# Tuning a minibinder against a coagulation factor 5/8 type-like protein

The target is a coagulation factor 5/8 type-like protein from Myxococcaceae.

Target sequence: MSLLHDFLLREEGTHRYEDHRAWMNAPQALHLHDDVVQYLNDTLLWIPALNPATRKCPMEPVQGLCHYGPTIINRSGGRIAAQIFQHWADLFACGPEQMVLTGGWCTEPDGRQHYNKLEVQRDPLVSTLRTLATWARQAEAGSHFIYHWGI

Starting binder: MIITIYVKKDSVELRSSDGLIKIKFPMAGESQDAMAKAMKRLAEFLKEIAPEDEPVEIEVKDER

Folding the sequences together gives this model.
Amino acid sequence: MSLLHDFLLREEGTHRYEDHRAWMNAPQALHLHDDVVQYLNDTLLWIPALNPATRKCPMEPVQGLCHYGPTIINRSGGRIAAQIFQHWADLFACGPEQMVLTGGWCTEPDGRQHYNKLEVQRDPLVSTLRTLATWARQAEAGSHFIYHWGI
Amino acid sequence: MIITIYVKKDSVELRSSDGLIKIKFPMAGESQDAMAKAMKRLAEFLKEIAPEDEPVEIEVKDER
């Protein structure tokens, strides 16, 4: 089971619901571990987005990235997405080369409680976030959209 | 909503009064100022996009 969120840049006018298995391993796709997404999530909820799964017209509006299944960030959310991704990239760039991110509170089956910890390499994370910001600017321009698939 | 940036002796933290934003970096020294500035830029952007009926205020608390 993959705990990755997957992202692909698509030109506007292409189909908005795709077989995720067809593209999830493509070299042009970007990936963020779900623990990273959850770490950012409170700011990601500010991003206006669309849920293509129901194929309704217009697509169902959502805020942020869907935890499961697809999300589209298009022109309507591109500016906010670009700023959020860029500000996080700039923020993490100020941090150490290796980081431990404190995730959600969890309870183990034996009743022990703790916060999840994720070790993250700064430079790949910053690079991914900067690329997502660039993609979001292309969505803001209306030429492309970001196609996201949750875990 | 109030977004507070705490600069503490061994950490820099970003918190919101509604509890939805809660971030802490253990760090010390000169890098704390750069991190606090980056957090402030993010908070200022959230203030810019906030709905008129839910304004955002930003505080910086230097507790070093």

Every structure here is a prediction, and every verdict on binding is computed from those structures rather than measured.

## The helix near the target's Cys94

The first step is M35Q, in the binder's helix, and the modelled interface improves. Met35 lies against the target's Leu91 and Cys94. Gln35 keeps the Cys94 contact and uses its amide to hydrogen-bond with the backbone of Leu91, something methionine is poorly equipped to do.

The binder's third strand also gains contacts: Ile21 meets the target's Trp46, while Lys22 and Lys24 form backbone hydrogen bonds to the target's Asp42 and Tyr39. Binder residues Leu20 and Ala50 loosen their hold, but the new bonds plausibly outweigh that. This design becomes the template, the base for further mutations.

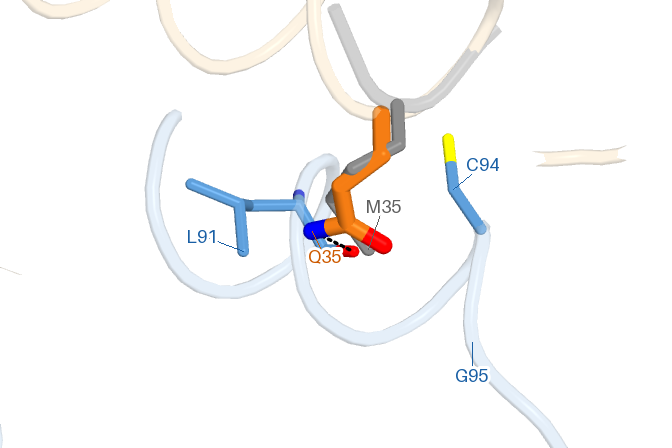
M35Q beside the target's Leu91, Cys94 and Gly95, with the old side chain in gray, the new one in orange and target residues in blue. The close-ups each come from a single predicted structure, whose polar contacts are dashed; the text goes by what most predictions agree on, which may be fewer bonds.

Next door, A34I is predicted to diminish binding sharply. Ala34 rests against the target's Cys94, whereas the larger isoleucine only grazes it. The strand loses both backbone hydrogen bonds, and the binder's Asp18 ends up near the like-charged Asp42 of the target. A branched side chain here may nudge the whole binder out of position. Ala34 stays.

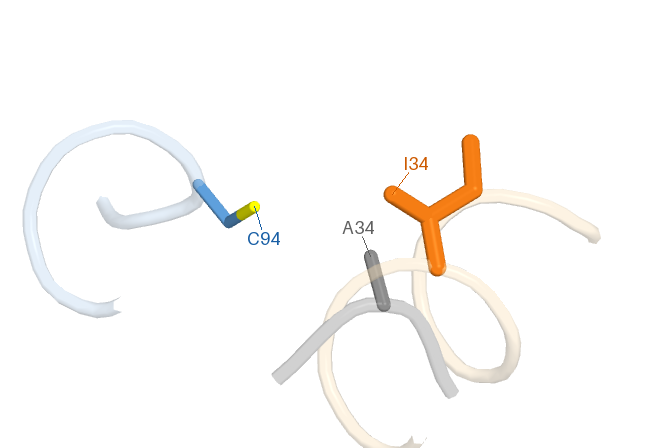
A34I next to the target's Cys94.

## Along the strand and down the helix

With P26L, at the end of the third strand, predicted affinity decreases steeply. Pro26 only brushes the target's Tyr39 and Val100, and leucine finds no lasting partner; the binder's Ala34 also parts from Cys94. Such light contacts hardly explain the drop. Proline's ring may matter because it restrains the backbone, and the template keeps it.

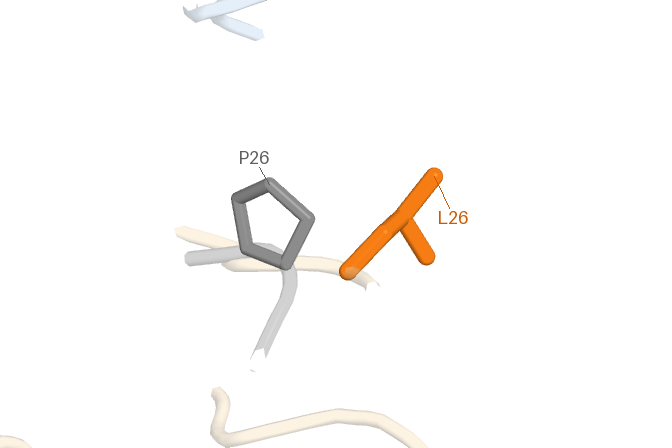
P26L, with the old binder laid onto the new pose and no target residue close enough to draw.

Back on the helix, F45L makes the modelled interface deteriorate badly. Phe45 spans the target's Ile80, Gln83, Ile84 and His87. Leucine holds the rest but no longer reaches Ile80, and farther off, the binder's Met27 and Ala34 lose their contacts. Being hydrophobic is apparently not enough: this patch seems to call for the reach and flat face of a ring.

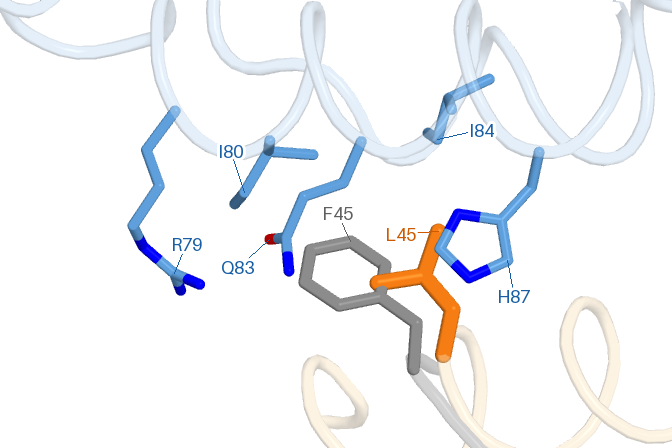
F45L against the target's Arg79, Ile80, Gln83, Ile84 and His87.

## The strand against the target's Trp88

I23F leaves predicted affinity essentially unchanged. Isoleucine and phenylalanine both sit against the target's Trp88, and the surrounding contacts hold. There seems to be room for a ring but no reward for it, so the template retains Ile23.

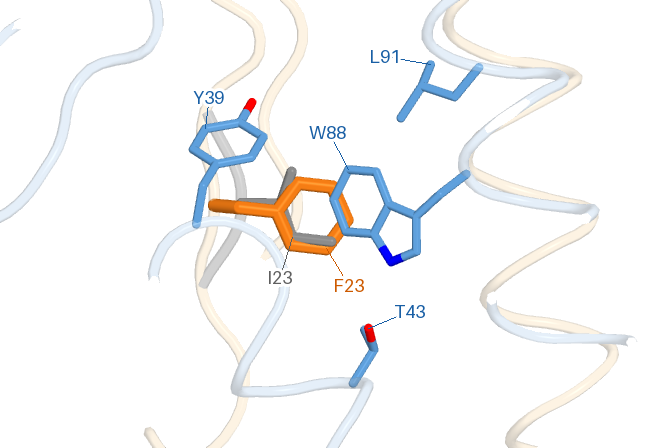
I23F among the target's Tyr39, Thr43, Trp88 and Leu91.

At the same position, I23N is predicted to diminish binding greatly. Asparagine still touches Trp88 and even adds a hydrogen bond to the backbone of the target's Tyr39. However, the binder's Ile21 leaves Trp46, and Lys22 loses its backbone bond to Asp42. Taken with the previous step, this suggests that position 23 needs a nonpolar side chain to keep the strand seated. An added hydrogen bond can come at too high a price.

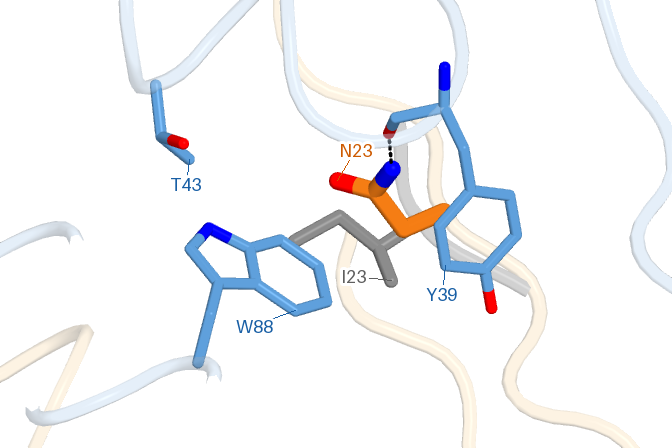
I23N near the target's Tyr39, Thr43 and Trp88.

## The loop after the strand

When M27E is tried, predicted affinity decreases. Met27 lies across the target's Gly95 and Pro96, while glutamate settles on nothing. That stretch of target loop offers no positive side chain to pair with a carboxylate, which probably prefers to stay in water. The template keeps methionine.

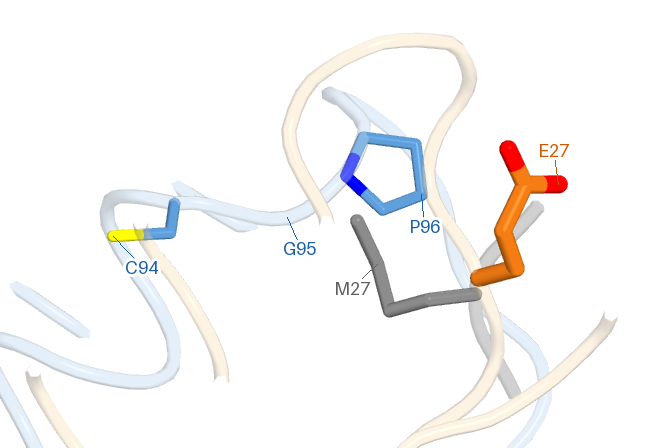
M27E by the target's Cys94, Gly95 and Pro96.

## The middle of the helix

The next step combines A38K+L42N, and the modelled interface deteriorates severely, to the point that the binder cannot be placed reliably. In the template, Ala38 touches the target's Leu91, and Leu42 leans on His87 and Trp88. Putting a charge and an amide against this largely nonpolar surface is probably costly, though the blame cannot be divided between them. Neither is kept.

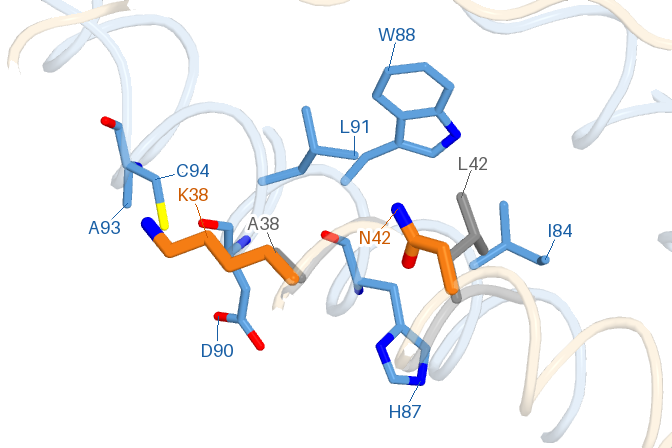
A38K+L42N laid onto the earlier design's pose, facing target residues that include His87, Trp88 and Leu91.

A38M makes no real difference to predicted binding. Methionine keeps alanine's contact with the target's Leu91 and extends to Asp90, so a long, flexible side chain can fit. Meanwhile the binder's Ala28 picks up Pro96, but Met27 and Ala34 lose their partners. The gains and losses may simply cancel, and Ala38 remains.

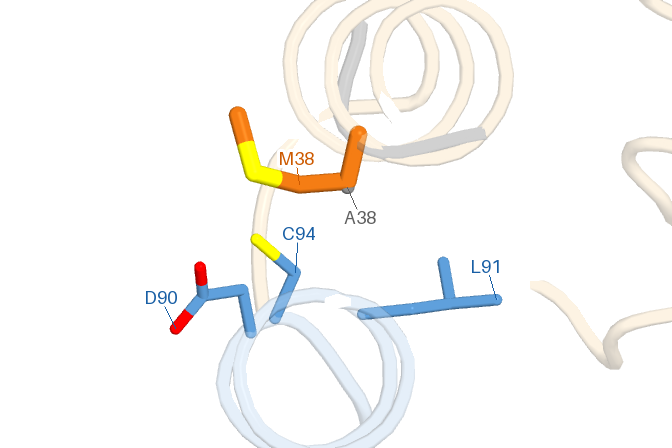
A38M alongside the target's Asp90, Leu91 and Cys94.

## Beside the target's Trp46

In the loop after the helix, A50V is predicted to diminish binding. Ala50 only skims the target's Trp46, and valine makes fuller contact. Yet the binder's Met1 loses that same tryptophan, and at the far end Met27 leaves Gly95 and Pro96 as Ala28 moves in. The extra bulk may shift the binder enough to cancel the local gain and more, so alanine stays.

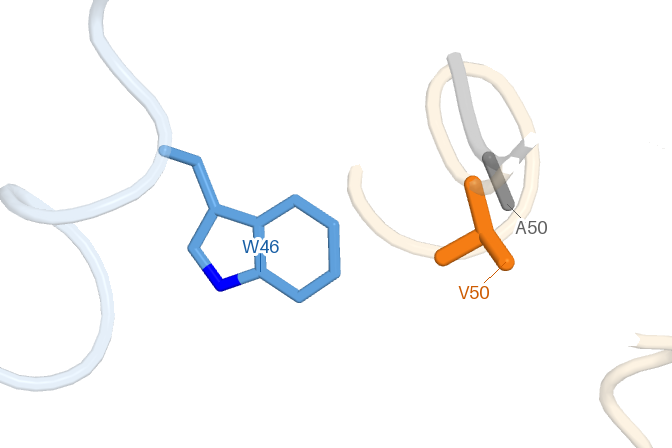
A50V beside the target's Trp46.

## The aromatic positions

F25V, on the third strand, brings a large decrease in predicted affinity and leaves no trustworthy model of the complex. Phe25 nestles among the target's Tyr39, Leu91, Phe92, Gly95 and Met99. Valine suits a strand well, but it is probably too short to fill this hydrophobic hollow. Phenylalanine is retained.

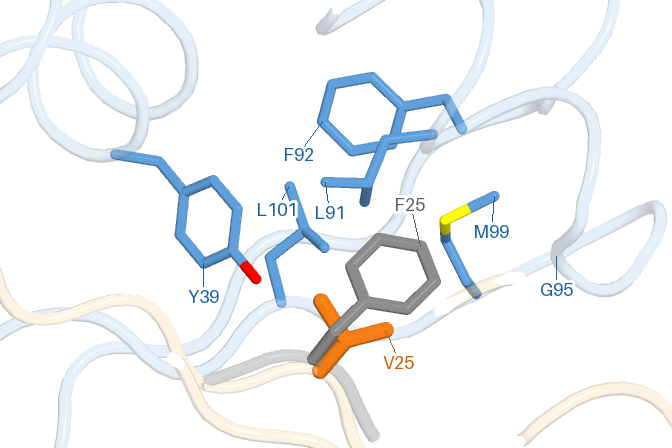
F25V laid onto the earlier design's pose, amid the target's Tyr39, Leu91, Phe92, Gly95, Met99 and Leu101.

F45E, too, is predicted to diminish binding drastically, and again the binder's position becomes uncertain. The ring that covers the target's Ile80, Gln83, Ile84 and His87 gives way to a carboxylate. The target's Arg79 is nearby, but it already forms a salt bridge with the binder's Glu48. Since leucine also fares poorly, the lost ring is a likely cause, perhaps compounded by a charge against the isoleucines.

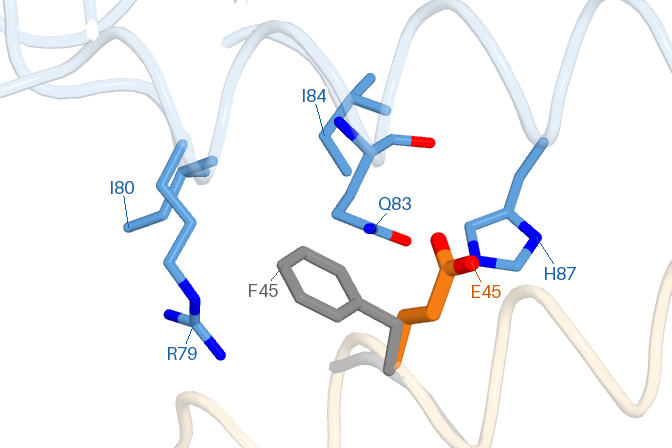
F45E laid onto the earlier design's pose, opposite the target's Arg79, Ile80, Gln83, Ile84 and His87.

Under F25W+P26Y, the modelled interface deteriorates markedly. Trp25 occupies much the same hollow as phenylalanine, gaining the target's Pro96 but giving up Tyr39, while Tyr26 makes no dependable contact. Along the strand, Ile21 loses Trp46 and Lys22 loses its bond to Asp42. Tryptophan may be too bulky, but replacing Pro26 was already costly by itself, so either mutation could be responsible. Both are dropped.

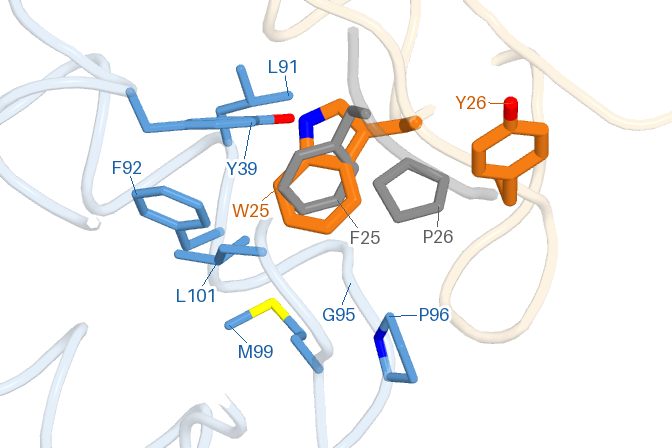
F25W+P26Y with nearby target residues, including Tyr39, Leu91, Phe92, Pro96 and Met99.

## An outlying loop

K9E has no appreciable effect on predicted affinity. Neither lysine nor glutamate at this binder loop position engages the target, which likely explains why reversing the charge matters so little. The template keeps Lys9.

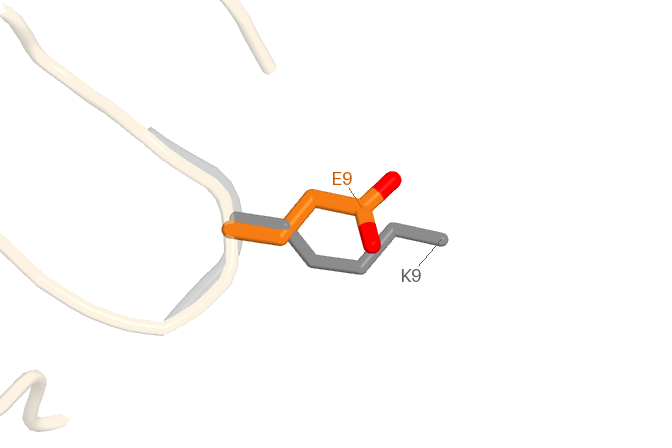
K9E, with no target residue near enough to be drawn.

## Position 42 and the target's helices

L20S+L42F is predicted to boost binding. In the loop before the third strand, serine makes only glancing contact with the target's Asp42, as leucine did. On the binder's helix, Phe42 keeps leucine's partners, His87 and Trp88, and also reaches the target's Thr43, Ile84 and Leu91. The binder's Phe45 gives up Ile84, and Met27 lets go of Pro96.

Fuller packing between the target's helices is a plausible explanation, but neither mutation is tested alone, so the credit belongs to the pair. Both enter the template.

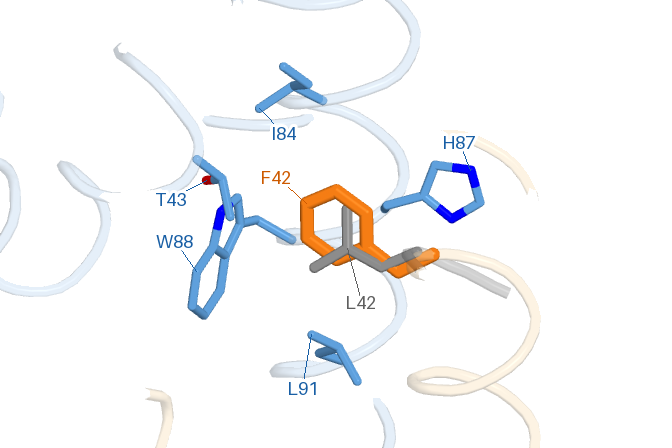
L42F among the target's Thr43, Ile84, His87, Trp88 and Leu91.

Applied to this new template, F42G+E48N makes predicted affinity decrease dramatically, and no credible bound arrangement emerges. Glycine removes the ring that sits against the target's Trp88 and its neighbors, and it also tends to destabilize helices. Asparagine lacks the charge behind Glu48's salt bridge to the target's Arg79. Either loss could matter, and neither mutation is adopted.

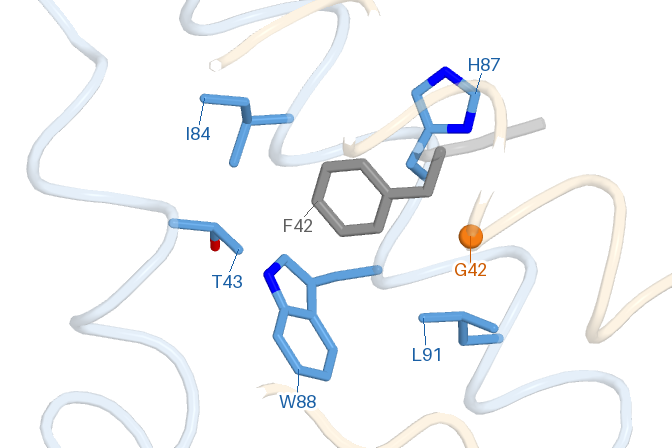
F42G laid onto the earlier design's pose, facing the target's Thr43, Ile84, His87, Trp88 and Leu91.

## What this target wants

The best design carries L20S+M35Q+L42F. Its interface is confidently modelled, and its predicted affinity is far higher than that of the starting binder.

Final binder: MIITIYVKKDSVELRSSDGSIKIKFPMAGESQDAQAKAMKRFAEFLKEIAPEDEPVEIEVKDER

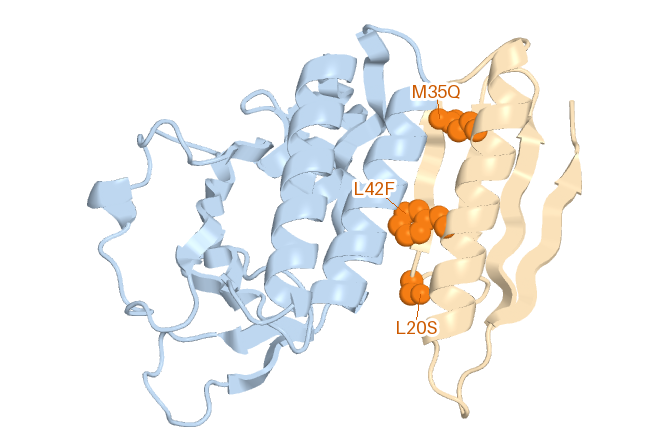
The whole final complex, with the target in pale blue, the binder in pale orange and side chains that differ from the start as orange spheres.

The predictions favor a hydrophobic center built on phenylalanines: the binder's Phe25 against the target's Leu91, Phe92 and Met99, Phe45 against Ile80, Gln83 and His87, and Phe42, which arrived together with Ser20, around Trp88. Position 23 needs a nonpolar side chain, and isoleucine and phenylalanine serve about equally. Position 38 accepts alanine or methionine beside Leu91, while the binder's Met1, Ile21, Leu46 and Ile49 gather around the target's Trp46.

Polar contacts frame that center. The models favor glutamine at position 35, bonded to the backbone of the target's Leu91, and a strand seated so that Lys22 and Lys24 make backbone bonds to the target's Asp42 and Tyr39. The salt bridge from Glu48 to the target's Arg79 persists, though its worth is never isolated.

The predictions argue against shrinking the phenylalanines, placing polar or charged side chains on the nonpolar surfaces facing positions 23, 27 and 45, replacing Pro26, or putting branched residues in place of Ala34 and Ala50. A new contact is worth having only when the rest of the modelled interface does not pay more for it.